The starting design is a 67-residue minibinder that lays its fourth strand along a strand of its target, a RidA family protein. All structures and outcomes here come from computational prediction rather than measurement, and real binding may differ.

Target: MDRDGSNGEGDPGGWWGNGARTLLAGSAGAPDRRWVFVSGTSGFDAERRMMAGDVEEQARQTLRNIRRTLRRSEADLSDVVRMRVYLADAADFPRVQPILAEEFRDRPPVGTTMVCPLADPGVRIEIEVTARC

Starting design: SVIEFEIDELGDLEINFEGVVIHLRIPLDPDADEFIFIRNDHFTGDTIIVTIRRLADGRYRVRIRRE

Predicted starting complex, target first:
């Protein structure tokens, strides 16, 4: 349970203390008590140690990277409430927008997409998200 | 590697972790028990995760790890 909630104190076994019970919950978190802030993320494929290829591949890999990172903190893309998208080239927007729209169709976060030079060469898209869960 | 420590109050936090300086401003939200900040390195895939959790005694536990 990396849902931190509990970690702690809620924590502890039994009905109090130590753990005791809390089971305890470590506290687990009660729902809606956590903020998760993820820095700008690119489409780097850590398993292959290389940036994904074109902007569509980078967008898909970026979402996979963000999802994996969120899941290590017991969150998921459905918990994202704010998103910022940075594109290196405006011509890429029509290629990327459908990919993002499909992922967030049911719960779109608020956010902005902008076009600007990105700090790292080869990066066509970078996404920054904030989640609440 | 992992480090852990406790602080009495939330606020601005500056940490040097394995050569990386991390500056965080933790928002005041009385309805939140935990704040997680995840910093990804675009070229290496390394990730630094800072977790700040409210403890029963009112202090906060800060944990920083690299994955």
């Amino acid at each position: 349970m990396d849902r931190d909630g509990s970690n702690g104190e809620g924590d502890p076994g039994g009905w109090w203390g130590n753990g005791a019970r809390t089971l305890l919950a470590g506290s687990a978190g009660a729902p809606d008590r956590r903020w998760v802030f993820v820095s700008g993320t690119s489409g780097f494929d850590a398993e292959r140690r290389m940036m994904a290829g074109d902007v569509e591949e980078q967008a898909r890999q970026t979402l996979r990277n963000i999802r994996r990172t969120l899941r290590r903190s017991e969150a998921d893309l459905s918990d994202v409430v704010r998103m910022r998208v940075y594109l290196a080239d405006a011509a890429d927007f029509p290629r990327v927008q459908p990919i993002l729209a499909e992922e967030f169709r049911d719960r779109p976060p608020v956010g902005t997409t902008m076009v600007c030079p990105l700090a790292d060469p080869g990066v066509r898209i970078e996404i920054e998200v904030t989640a609440r869960c | 590697s992992v480090i852990e420590f406790e602080i009495d109050e939330l606020g601005d936090l500056e940490i040097n972790f394995e050569g990386v300086v991390i500056h965080l401003r933790i928002p005041l939200d009385p309805d939140a028990d935990e704040f997680i900040f995840i910093r990804n390195d675009h070229f290496t895939g390394d990730t630094i995760i800072v977790t700040i959790r409210r403890l029963a005694d009112g202090r906060y536990r800060v944990r920083i790890r690299r994955e």

Residues belong to the binder unless marked as the target's. Asp33, Glu34, Ile36 and Ile38 form a ladder of backbone hydrogen bonds with target residues 33 to 39. Phe35 rests on target Trp35, and Pro27 and Phe37 on target Phe37. At one end, Asp29 hydrogen-bonds to target Trp35 and forms a salt bridge with target Arg132; at the other, His42 reaches target Asp120 and Glu126. Glu67 pairs with Arg72 on a target helix.

## Mutant 1

Glu34Lys + His42Ile + Arg54His ranks worse than the start and yields no reliable pose. Lys34 would put a positive charge beside target Arg34, formerly a salt-bridge partner, and Ile42 cannot make histidine's side-chain hydrogen bonds. These costs may outweigh relieving the repulsion between Arg54 and target Arg33.

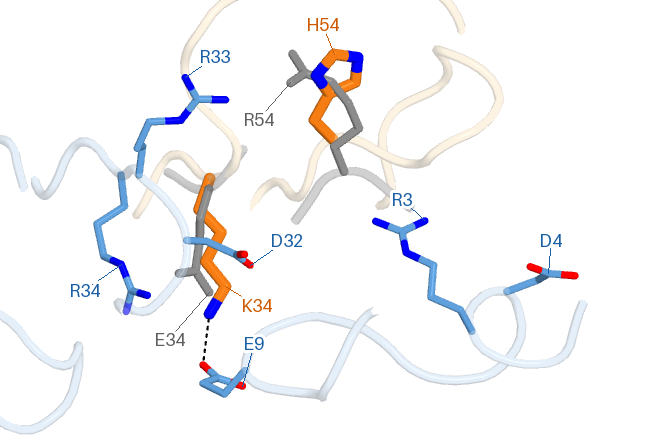
Glu34Lys and Arg54His with target Arg33 and Arg34; old side chains are gray, new ones orange and target residues blue. Throughout, dashed lines are the polar contacts of just the one model drawn; the discussion ignores those that don't recur across predictions.

## Mutant 2

His42Gln + Thr47Ala + Ala56Pro ranks better and becomes the best design so far. In a shifted pose, Gln42 trades histidine's hydrogen bonds for new ones to the backbone and side chain of target Ser42. Phe43 gains target Phe44, and the Gly45 backbone bonds to target Arg72, perhaps helped by the smaller Ala47. Pro56 makes no lasting contact.

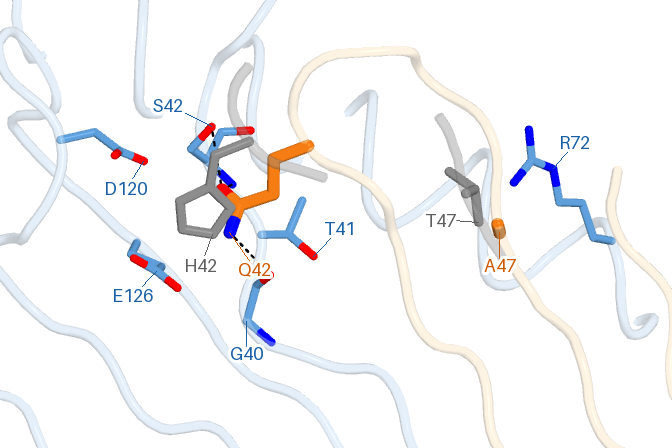
His42Gln and Thr47Ala with target Ser42, Arg72, Asp120 and Glu126.

## Mutant 3

Asp31Ser + Ala32Gly + Arg39His + Phe43Val is predicted to bind much more weakly, and its placement is uncertain. Valine probably cannot match the reach of Phe43 across target Phe44 and Asp120, while glycine may loosen the loop beside target Arg132.

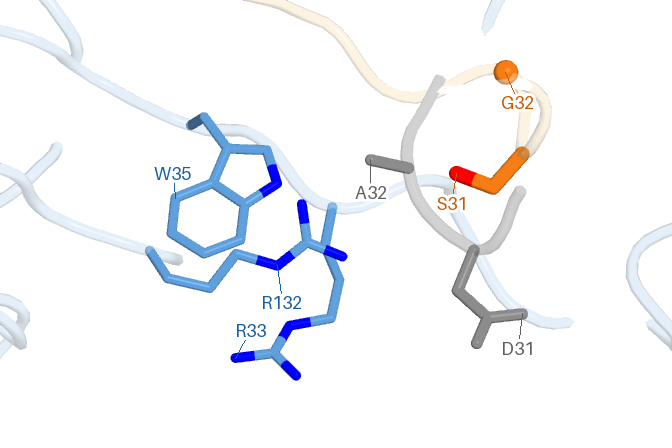
Asp31Ser and Ala32Gly with target Arg33, Trp35 and Arg132.

## Mutant 4

Asn40Pro + Phe43Glu + Tyr60Phe + Glu67Asp is predicted to bind more tightly and is kept. The binder shifts, and Pro40 exchanges asparagine's hydrogen bonds for nonpolar contact with target Val38, which may suit its ring. Glu43 still lies against target Phe44. Asp67 meets target Arg72 through a backbone hydrogen bond instead of a salt bridge, and Phe60 stays out of the interface.

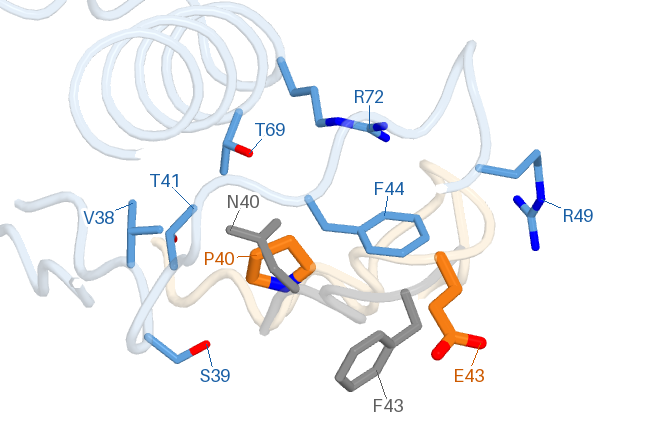
Asn40Pro and Phe43Glu with target Val38, Thr41, Phe44 and Thr69.

## Mutant 5

With Ala32Asp + Ile36Leu + Phe37Val, the design ranks far worse. No dependable pose emerges, but valine would cover less of target Phe37. Leucine favors strands less than isoleucine does and may fit poorly against target Val36 and Ser73.

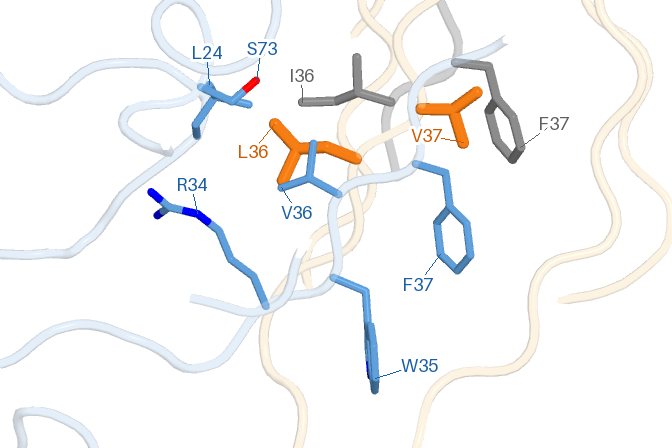
Ile36Leu and Phe37Val with target Val36, Phe37 and Ser73.

## Mutant 6

Phe35Val + Ile36Val + Phe37Arg + Glu43Arg also ranks far worse and cannot be placed reliably. Three consecutive side chains that covered target Trp35, Val36 and Phe37 shrink or become charged, which probably strips the paired strand of its hydrophobic support.

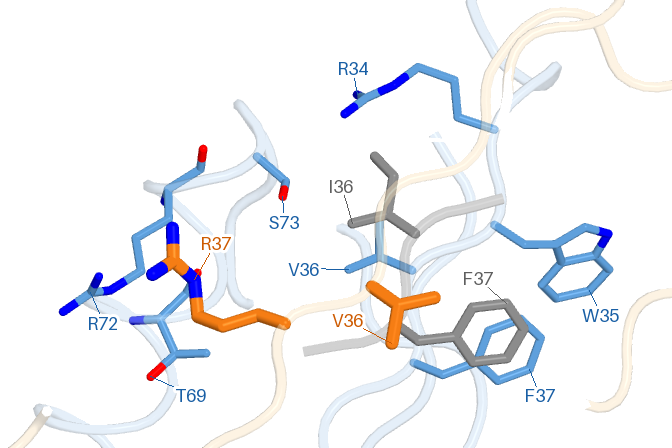
Ile36Val and Phe37Arg, laid onto the earlier pose, with target Trp35, Val36 and Phe37.

## Mutant 7

Much weaker binding is predicted for Asp31Pro + Ile49Ala + Asp67Pro, whose pose is unresolved. Proline restricts the backbone and lacks an amide hydrogen, so it may disturb the bonds from Asp31 to target Arg33 and from Asp67 to target Arg72. Ala49 also offers that Arg72 less surface than isoleucine did.

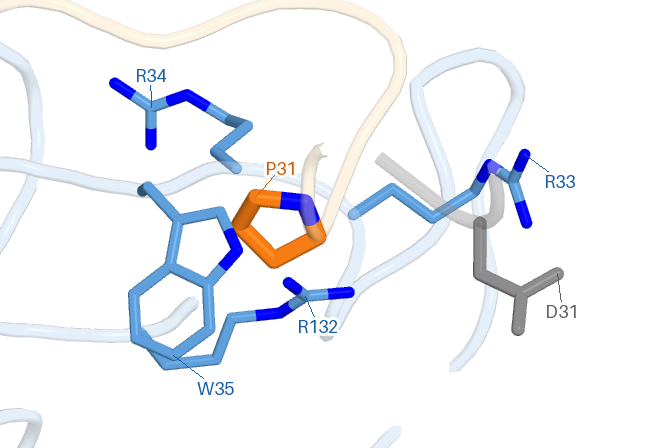
Asp31Pro, laid onto the earlier pose, with target Arg33, Trp35 and Arg132.

## Mutant 8

Ile38Asn + Asp46Tyr + Ala47Gln ranks far worse. Asn38 keeps the backbone pairing and bonds to target Ser73, but gives up isoleucine's packing against target Val36 and Val38. Gln47 bonds to target Thr69 and Arg72, while the pose shifts and Pro40, Glu43 and Gly45 lose contacts. The added hydrogen bonds apparently do not repay those losses.

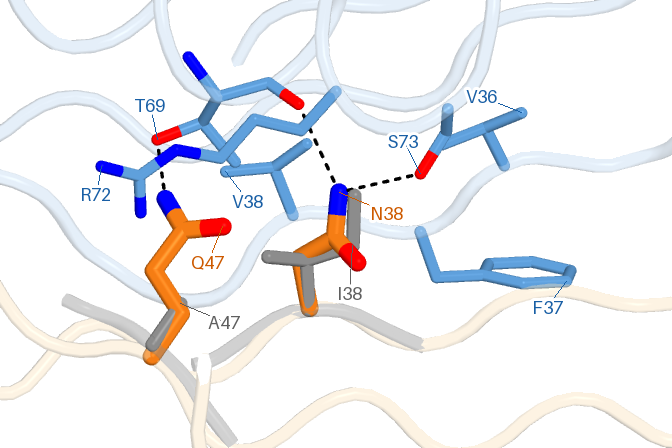
Ile38Asn and Ala47Gln with target Val36, Val38, Thr69 and Arg72, the old binder laid onto the new pose.

## Mutant 9

Ala32Arg + Phe37Asp + Pro40Ile is predicted to bind far more weakly, with no trustworthy pose. Asp37 would set a charge against the nonpolar ring of target Phe37, and Arg32 may be repelled by target Arg33 and Arg132, which alanine only grazed.

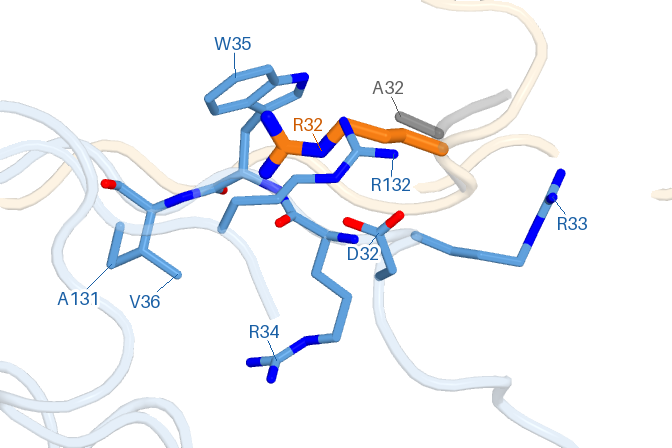
Ala32Arg, laid onto the earlier pose, with target Arg33, Trp35 and Arg132.

## Mutant 10

Ile26Ala + Asp31Pro + Ala32Gly + Glu43Phe ranks far worse. Phe43 touches target Phe44, as glutamate did, so the likelier cause is the remodelled loop at positions 26 to 32. The binder shifts, position 31 loses its backbone bond to target Arg33, Pro27 leaves target Phe37, and Asp29 releases target Trp35 and Arg132.

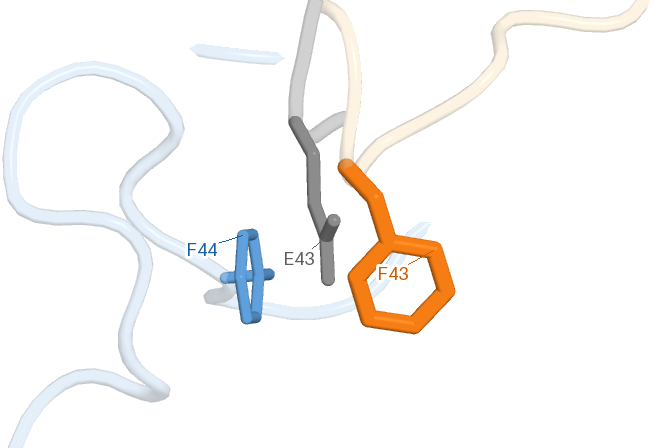
Glu43Phe with target Phe44, the old binder laid onto the new pose.

## Mutant 11

Arg25Thr + Asp41Asn + Arg61His ranks better and replaces mutant 4 as the best design so far. None of these positions holds a steady target contact before or after. Pro40 gains packing against target Thr69, and Ala47 against target Arg72, but the contacts do not show how the mutations bring this about.

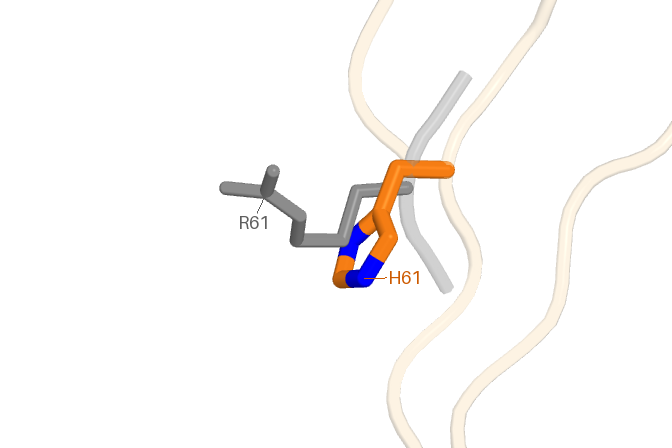
Arg61His, with no target residue near enough to draw.

## Mutant 12

For Thr25Arg + Ile26Val + Glu43Arg, predicted binding is much weaker. Positions 25 and 26 remain off the interface, and Arg43 still meets target Phe44. Elsewhere, Gln42 loses that ring and Asp67 loses a salt bridge to target Arg72. Added positive charge may be unwelcome at this arginine-rich site, though the direct contacts offer no explanation.

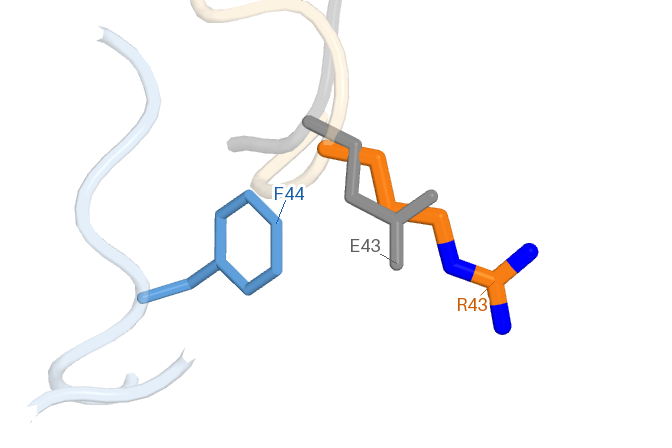
Glu43Arg with target Phe44.

## Mutant 13

Phe35Leu + Phe37Tyr + Gln42His + Ala47Glu ranks far worse, even though Glu47 gains a salt bridge to target Arg72. Leu35 and Tyr37 retain their aromatic partners, but His42 lacks glutamine's bond to target Ser42. The shifted pose also separates Pro27 from target Phe37 and Pro40 from target Thr69, which may cost more than the charge pair adds.

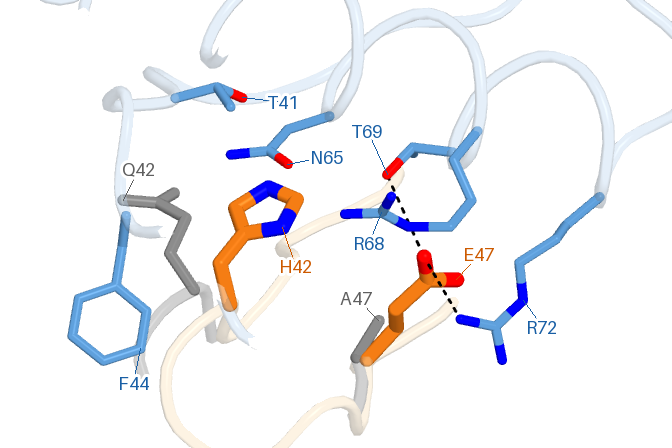
Gln42His and Ala47Glu with target Thr41, Phe44, Thr69 and Arg72, the old binder laid onto the new pose.

## Mutant 14

Pro27Tyr + Ala32Val + Pro40Asn is predicted to bind much more weakly. Asn40 recovers hydrogen bonds to target Ser39, Thr41 and Thr69, and Val32 leans on target Trp35. However, Tyr27 loses proline's contact with target Phe37, and Asp29 loses both partners, suggesting that this loop matters more than the gains.

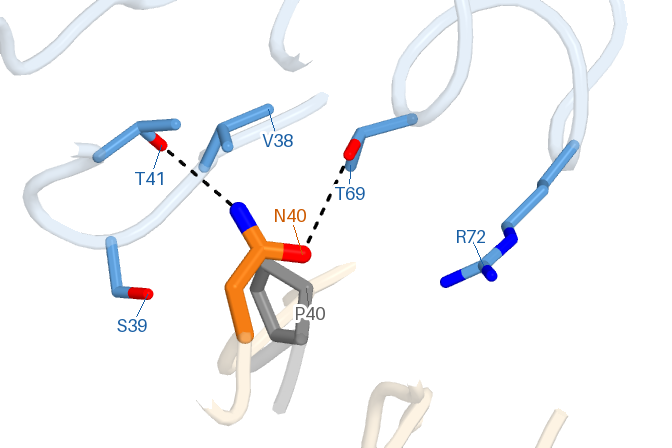
Pro40Asn with target Val38, Ser39, Thr41 and Thr69.

## Mutant 15

Pro30Asp + Pro40His + Gly45Lys + Asp46Glu ranks far worse. Asp30 takes over target Trp35 and Arg132 from Asp29 as the pose shifts, and Pro27 leaves target Phe37. His40 trades packing on target Val38 and Thr69 for a backbone bond to target Ser39. The new contact between Lys45 and target Ala46 seems too little to compensate.

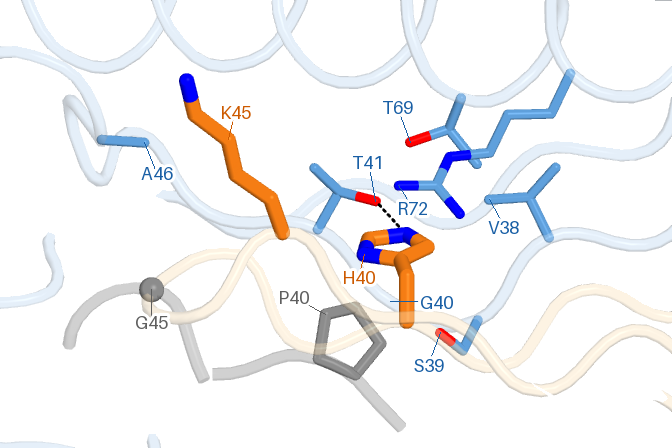
Pro40His and Gly45Lys with target Val38, Ser39, Ala46 and Arg72.

## Mutant 16

Tighter binding is predicted for Glu9Arg + Leu28Asp + Thr44Ala + Ile64Val, which is carried forward. Neither the old nor the new residues engage the target steadily. Gln42 gains packing against target Ser42, so the benefit may be indirect, and no single mutation can be credited.

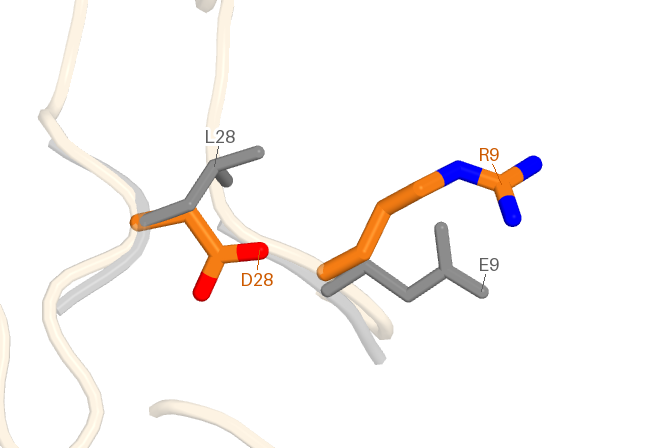
Glu9Arg and Leu28Asp, with no target residue near enough to draw.

## Mutant 17

Pro30Gln + Ala32Lys + Glu34Val + Asp67Trp ranks far worse. Lys32 makes broad contact, and Val34 and Trp67 lie against target Arg34 and Arg72, respectively, but both former salt bridges disappear. In the shifted pose, Asp29 also loses its bridge to target Arg132. Packing appears to be a poor substitute for these charge pairs.

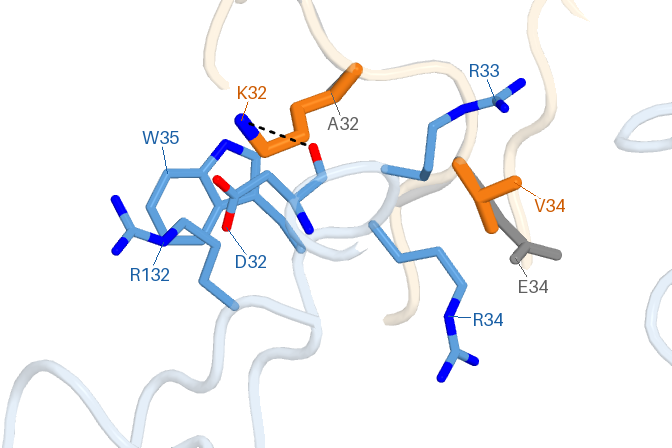
Ala32Lys and Glu34Val with target Asp32, Arg33, Arg34 and Arg132, the old binder laid onto the new pose.

## The resulting design

Mutant 16, which also carries the mutations of mutants 2, 4 and 11, is the overall best. It ranks far better than the start, and its interface is confidently predicted.

Final design: SVIEFEIDRLGDLEINFEGVVIHLTIPDDPDADEFIFIRPNQEAGDAIIVTIRRLPDGRFHVRVRRD

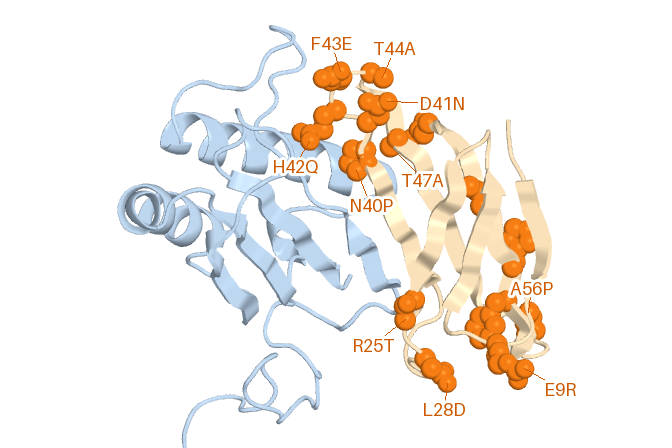
The final complex, with the target pale blue, the binder pale orange and side chains that differ from the start as orange spheres.

The predictions favor a strand paired with target residues 33 to 39 and supported by hydrophobic side chains: aromatic Phe35 and Phe37 on one face, branched Ile36 and Ile38 on the other. Acidic residues at 29, 33, 34 and 67 match target Arg132, Arg33, Arg34 and Arg72, respectively. Pro27 and Pro40 supply compact nonpolar contacts, Gln42 hydrogen-bonds to target Ser42, and Glu43 lies against target Phe44. Small Gly45 and Ala47 join Ile49 around target Arg72.

Because mutations come in groups, individual preferences remain inferences. The predictions disfavor smaller or polar replacements in the strand's hydrophobic center, positive charges near the target's arginines, and loop changes that dislodge Pro27 or Asp29, even when new hydrogen bonds or salt bridges form elsewhere.